# Side-chain swaps in a minibinder against a Saccharothrix helix-turn-helix protein

The target was a helix-turn-helix protein from Saccharothrix, or possibly one domain of it.

Target sequence: MNPQPTLQARLLGHELRRIREASGLTVAEVAAHTGQSPSDVQRLEDGVTDAPEPEPTLWCRWDTTATSVINVLCRLADHIDIYAPLGIHPAHEHLDPDRCTAYVLTGTTIDRTDVTIRHITHVAHPGADRPLTRFTLPNGPAVVLYPYLHGAQFTEEPAHLTSAYTLFELLSDTATPVDER

Starting binder sequence: MKKEIIKELVDPVKLAKSLRNDGNSPILKRVKIFAMALLQYVRKNGDDDDDDIEELIEEIKSLLKEEDDD

Backbone model:
């Protein structure tokens, strides 16, 4: 097994694989059209690079690639958890209520139907003073997104993943029950 | 259906553009070849002259055109 690829290369490769598979094309068919070996196509789809060290964090500006990374993550993720106490960040342009839950403070008005809304009163967690999103991926570590003024940070750094896990466990435990009927 | 999925290539192509120097191999060139293969297959096996697919092909070519402008 090659060294861990960068987050960016892995997201890129996995999204290309998803699109190829959804288009009904095999690796061999793509390889035949490109003059590359099937192994070269598979390496691209696995995100394998010659980079000597993994890079678990990706910084993107809103006016370049940040929205594209969010779109890729939304398409790849099994589940998306959004901590947005004062409202959902507008860069979340396309969500899916079957896979996406947003935790917002009671009293915050959310005018969206493409996400499941759960209300919270407060969170006693040291890092709960800013919003974040966790993308749970089927074929790799989760990715945490932090939105900022100029852009966004995306990271799979283990400490961030552990903190996000703890936060969303608290949010899920303290949020109002979802209407079951 | 295939046409709607293939339009999603825009996002990974943009990601690839930001990965210019990824070690020993230019990942953008590999992504360009991959993306163009998918687009040509959909064009060949889809509806006849589909303007949406031709516009997408032009968009992808444009995104990949200026690889080393700096």
């Amino acid at each position: 097994m090659n060294p861990q690829p960068t987050l960016q290369a892995r997201l890129l490769g996995h999204e290309l694989r998803r699109i190829r598979e959804a288009s009904g094309l095999t690796v061999a068919e793509v390889a035949a059209h490109t003059g590359q070996s099937p192994s070269d196509v598979q390496r691209l789809e696995d995100g394998v690079t010659d980079a000597p060290e993994p890079e678990p964090t990706l910084w993107c500006r809103w006016d370049t690639t940040a929205t594209s990374v969010i779109n890729v993550l939304c398409r790849l993720a099994d589940h998306i958890d959004i901590y947005a106490p004062l409202g959902i960040h507008p860069a979340h342009e396309h969500l899916d209520p079957d896979r996406c839950t947003a935790y917002v403070l009671t009293g915050t008005t959310i005018d969206r139907t493409d996400v499941t809304i759960r209300h919270i009163t407060h969170v006693a967690h040291p890092g709960a003073d800013r919003p974040l999103t966790r993308f749970t991926l089927p074929n790799g570590p989760a990715v945490v997104l932090y939105p900022y003024l100029h852009g966004a940070q995306f990271t799979e750094e283990p400490a961030h993943l552990t903190s996000a896990y703890t936060l969303f466990e608290l949010l899920s435990d303290t949020a109002t029950p979802v209407d079951e009927r | 259906m295939k046409k709607e999925i293939i339009k999603e290539l825009v996002d990974p192509v943009k990601l690839a553009k930001s990965l210019r120097n990824d070690g020993n191999s230019p990942i953008l060139k590999r992504v360009k070849i991959f993306a163009m293969a998918l687009l040509q297959y959909v064009r060949k096996n889809g509806d006849d002259d589909d303007d949406d697919i031709e516009e997408l092909i032009e968009e992808i070519k444009s995104l990949l055109k200026e690889e080393d402008d700096d």

All structures and binding outcomes here were computed, and none was measured.

## I to Y at position 5, L to Y at 9, L to F at 19, Y to G at 41

The predicted outcome was a large loss of affinity. Binder I5 and L9 had rested against target I19, binder L19 against target Q8, and binder Y41 against target L25. Three added rings may have crowded the first helix while glycine loosened the second, but the complex could not be modelled reliably. The starting binder remained the template, the best design so far and the basis for the next.

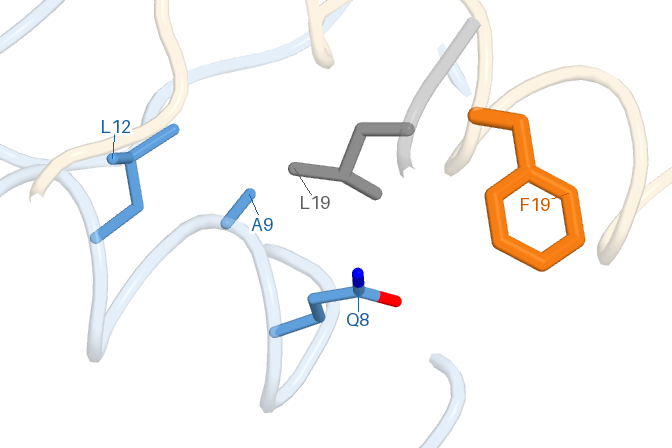
L to F at binder position 19, laid onto the template's pose, with the old side chain gray, the new one orange and target Q8, A9 and L12 blue. The close-ups each come from a single predicted structure, whose polar contacts are dashed; the text counts only contacts that most of the models share.

## D to E at position 11, K to M at 14, V to A at 31, F to Y at 34

These swaps probably left the binder holding the target far less tightly, and the prediction gave no dependable structure. Binder D11 had formed a hydrogen bond to target S68 and a salt bridge to R75, with binder K14 also against S68. Binder V31 and F34 had covered a hydrophobic patch including target L12, L16 and L44. With both regions altered, no swap could be singled out.

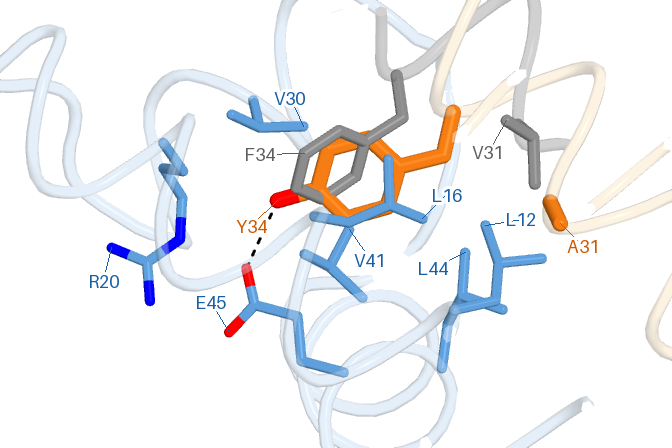
F to Y at position 34 and V to A at 31, near target L12, L16 and L44.

## L to M at position 19, Y to A at 41

Modelled with the target, this design seemed no different as a binder, and the template stood. Binder M19 kept the contact with target Q8 and reached A9, while binder A41 still met target L25. A large ring at position 41 therefore appeared dispensable.

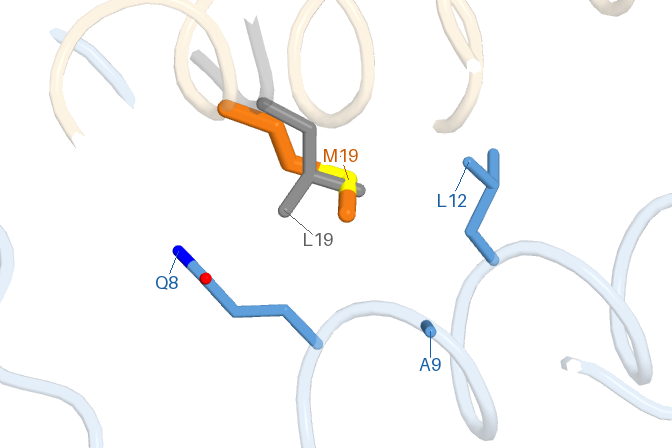
L to M at position 19, near target Q8, A9 and L12.

## E to K at position 8, L to E at 38

A steep fall in affinity was predicted. Binder E8 had made salt bridges with target R18 and R75, and binder L38 had lain against target R20 and L25. Lysine may have repelled the arginines, and glutamate may have resisted burial, though no trustworthy structure was available to check either idea.

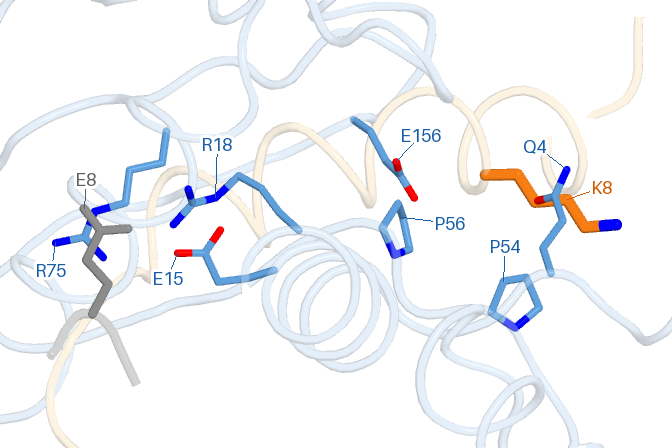
E to K at position 8, laid onto the template's pose, near target E15, R18 and R75.

## E to W at position 8, D to S at 11, K to Q at 14, L to A at 38

This design was expected to bind much less tightly, and its placement was uncertain. It removed both acids that had paired with target R75, altered a neighbour of target S68 and shortened the side chain against target R20 and L25. Lost charge pairing and lost packing could both have contributed.

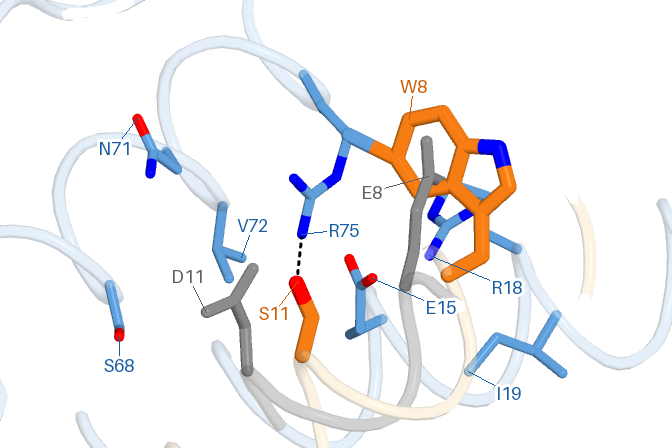
E to W at position 8 and D to S at 11, near target R18, S68 and R75.

## L to E at position 9, L to K at 19

In the model, this seemed a far weaker binder, with no well-defined bound position. The two leucines had contacted target I19 and Q8, respectively. Charged groups are costly to withdraw from water, which may have made them poor substitutes.

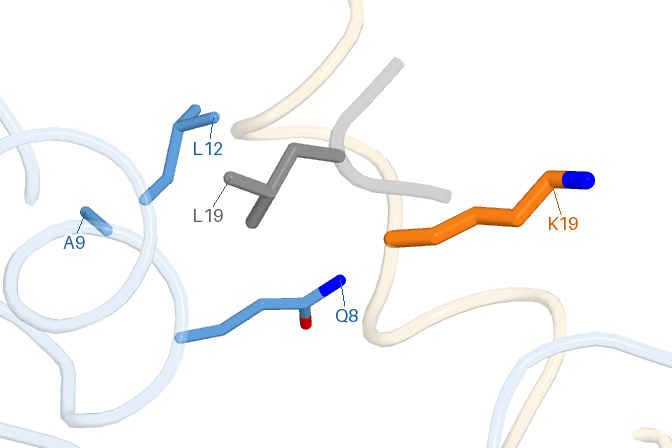
L to K at position 19, laid onto the template's pose, near target Q8, A9 and L12.

## L to D at position 38, Y to F at 41

The prediction was a large loss of affinity, without a reliable complex. Binder position 41 had already tolerated alanine, so suspicion fell on the aspartate. Short, charged and unfavourable in helices, it was unlikely to reproduce leucine's packing against target R20 and L25.

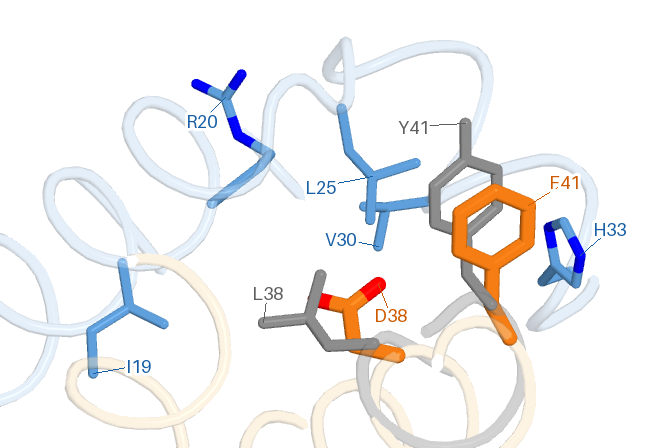
L to D at position 38 and Y to F at 41, laid onto the template's pose, near target R20 and L25.

## E to K at position 8, P to I at 12, F to L at 34, A to P at 37

Binding was computed to be far looser, and the new contacts could not be established. Lysine reversed the charge facing target R18 and R75, isoleucine added bulk by target E15 and L16, and leucine replaced a broadly packed ring. Proline may also have distorted the second helix opposite target H33.

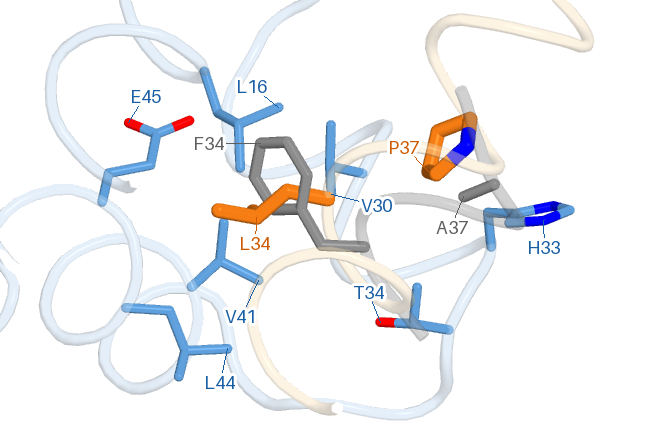
F to L at position 34 and A to P at 37, near target L16, H33 and L44.

## P to K at position 26, I to Y at 27, F to Y at 34, Y to H at 41

Modelled in complex, this design seemed a stronger binder, and it became the template. Binder I27 had only grazed target L12 and L44, whereas Y27 packed against both and reached T49. Binder Y34 kept the phenylalanine's packing and added hydrogen bonds to target E45 and the backbone of target L16. Binder K26 brushed target D50, and H41 stayed against target L25. The tyrosines offered the likeliest explanation, although neither was tried alone.

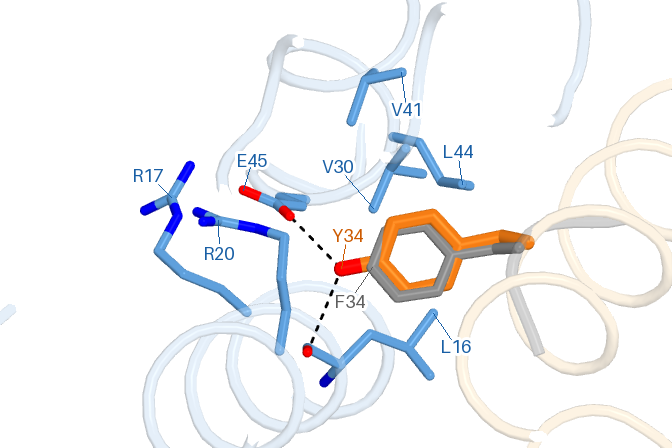
F to Y at position 34, near target L16, R20, L44 and E45.

## E to Y at position 8, L to H at 15

Predicted affinity dropped sharply from that of the new template. Binder Y8 gave up the arginine salt bridges and lay against target L12, S68, V69 and V72. Binder H15 kept none of leucine's hold on target Q8, L11 and L12. Neighbouring contacts changed too, suggesting that the first helix had slipped.

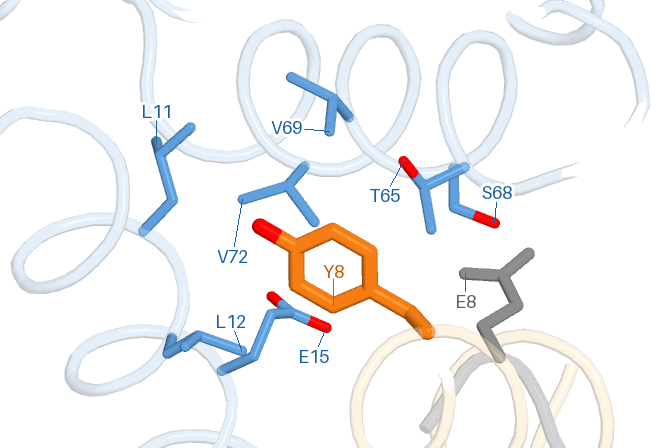
E to Y at position 8, with the template laid onto the new pose, near target L12, S68, V69 and V72.

## P to A at position 12, R to K at 30

This pair was predicted to tighten binding, and both swaps entered the template. Binder P12 had packed against target E15 and L16, and binder R30 against target Q36, yet their replacements made only glancing contacts. The benefit may have been indirect, since alanine suits a helix better than proline. Binder K14, L15 and Y27 gained contacts with target S68, V72 and G47, respectively, although others were lost, including the salt bridge from binder E8 to target R75.

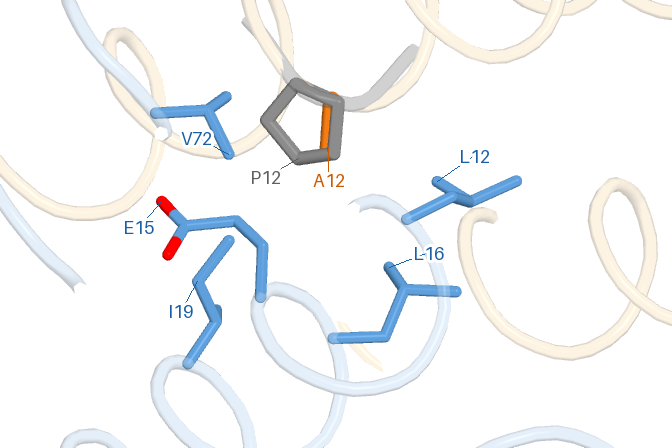
P to A at position 12, near target L12, E15 and L16.

## K to Y at position 26, V to T at 31

The modelled design appeared much weaker than the updated template. Binder Y26 lost lysine's contact with target D50, while T31 kept target L12 but lost L44. Threonine resembles valine in shape, so its hydroxyl may have been unwelcome between leucines. Removing a positive charge beside D50 could also have mattered.

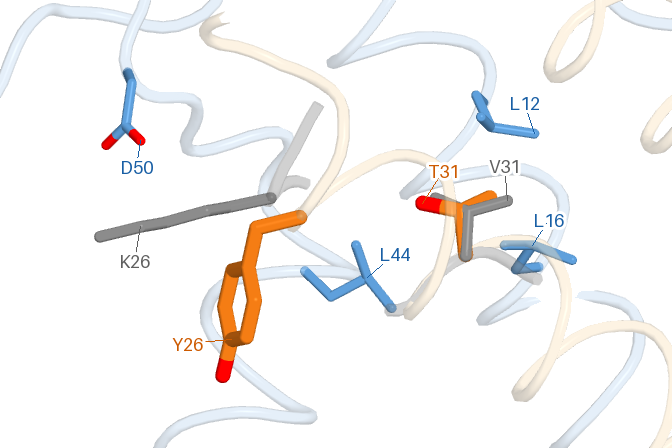
V to T at position 31 and K to Y at 26, near target L12, L44 and D50.

## L to M at position 38, V to I at 42

Essentially no change in affinity was predicted, and neither swap was kept. Binder M38 preserved the packing against target I19 and R20 and extended to L25, while I42 lost only a faint contact with target S23. Position 38 apparently accepted another long hydrophobic side chain.

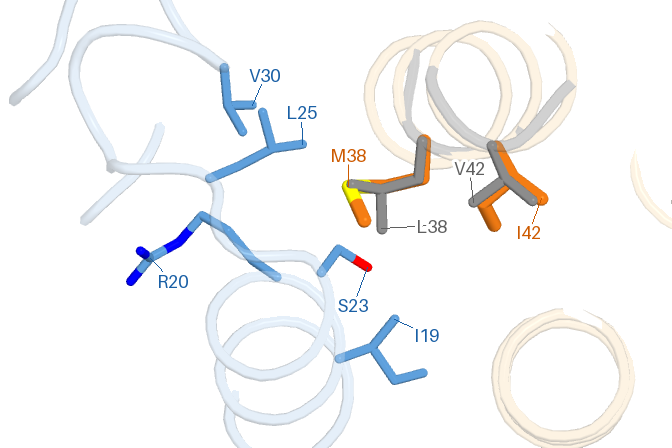
L to M at position 38 and V to I at 42, near target I19, R20, S23 and L25.

## E to D at position 8, I to A at 33

The binder was expected to hold about as tightly, so the template stayed. Binder D8 paired with target R18 and R75, though close to the like-charged E15, and binder A33 still reached target T34. Binder Y27 lost some contacts while Y34 gained a hydrogen bond to target R20. Charge seemed more important than length at position 8.

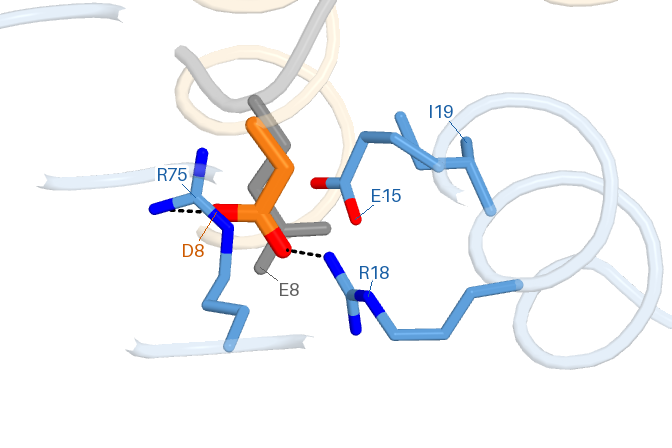
E to D at position 8, near target E15, R18 and R75.

## D to K at position 11, A to G at 37

As modelled, this looked a far weaker binder. Binder D11 had hydrogen-bonded to target S68 and N71 and paired with R75, but lysine found no lasting partner, perhaps because that arginine repelled it. Glycine also thinned the contact with target H33 and may have destabilized the second helix.

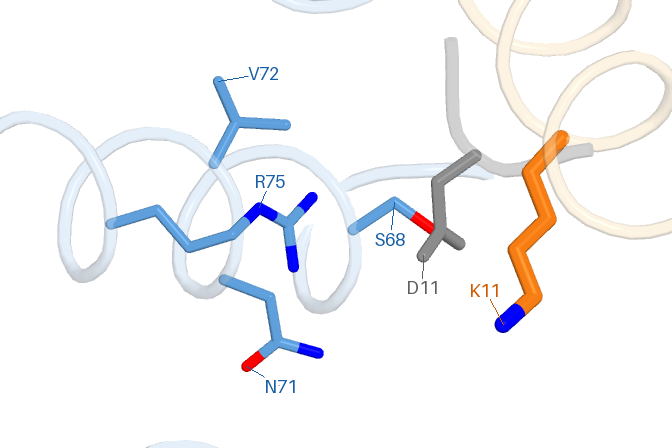
D to K at position 11, near target S68, N71 and R75.

## D to S at position 11, A to E at 12

The computed outcome was a heavy loss of affinity. Binder S11 retained none of aspartate's polar network. Binder E12 packed against target L12 and L16 but brought its charge close to target E15, a likely source of repulsion. Binder L15 also came away from target Q8 and L11.

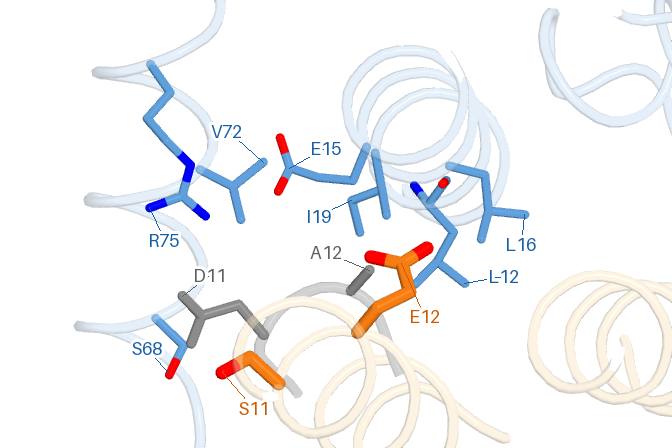
A to E at position 12 and D to S at 11, near target E15, L16, S68 and R75.

## E to D at position 8, L to K at 15, A to V at 16, S to A at 18

By prediction, these swaps left the binder far more loosely bound. Binder K15 traded leucine's packing against target Q8, L11, L12 and V72 for a hydrogen bond to S68, and binder D11 lost its own hydrogen bonds. Lysine was the main suspect, since binder D8 still paired with target R18, V16 still met target L12, and the old S18 had made little contact.

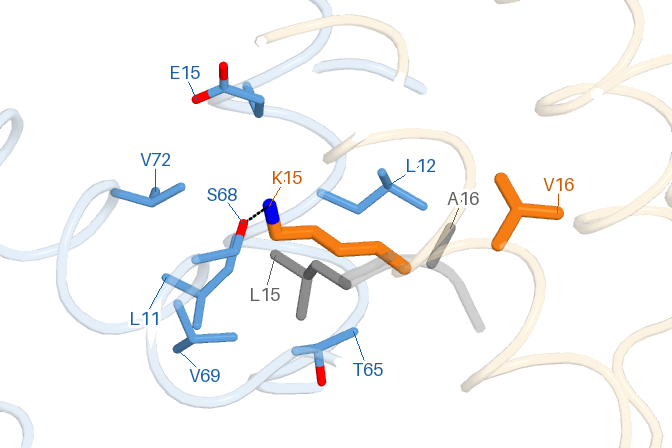
L to K at position 15 and A to V at 16, near target L11, L12, S68 and V72.

## E to R at position 8, A to V at 12, L to E at 19, Y to R at 27

This design seemed weaker in the modelled complex and was not kept. Binder R27 hydrogen-bonded to target Q8 but lost tyrosine's contacts with target L44 and the G47 to T49 loop. Binder R8 paired with target E15 while facing the like charges of R18 and R75, and binder E19 lost target A9. Fuller packing by binder V12 apparently did not compensate.

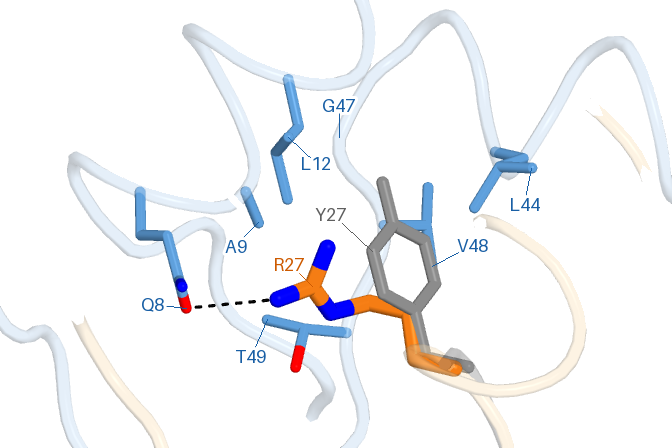
Y to R at position 27, near target Q8, A9, L44 and T49.

## The resulting binder

The best design came from P to A at position 12 and R to K at 30, added to P to K at 26, I to Y at 27, F to Y at 34 and Y to H at 41. Its interface was confidently modelled, and it was predicted to bind far better than the starting binder.

Final sequence: MKKEIIKELVDAVKLAKSLRNDGNSKYLKKVKIYAMALLQHVRKNGDDDDDDIEELIEEIKSLLKEEDDD

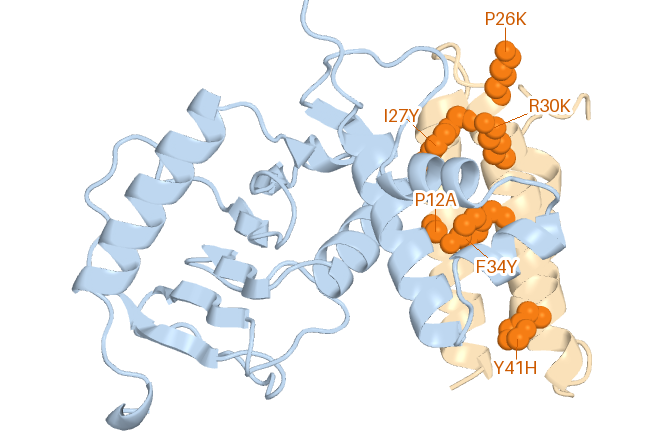
The final complex, with the target pale blue, the binder pale orange and side chains that differ from the start as orange spheres.

## What the target wanted from a binder

On the binder's first helix, the predictions favored an acid at position 8 facing target R18, and aspartate at 11 engaging target S68, N71 and R75. They also favored a small alanine at 12, leucine at 15 against target L11, L12 and V72, and leucine or methionine at 19.

On the second helix, they favored tyrosines at 27 and 34, which combined broad packing with hydrogen bonds to the target's backbone. Valine at 31 and leucine or methionine at 38 completed the hydrophobic face, while positions 33 and 41 tolerated alanine.

Because swaps always came in groups, each preference remained an inference. The predictions argued most consistently against removing the acids at 8 and 11, placing polar side chains at 15, and introducing charges at 19 or acids at 38.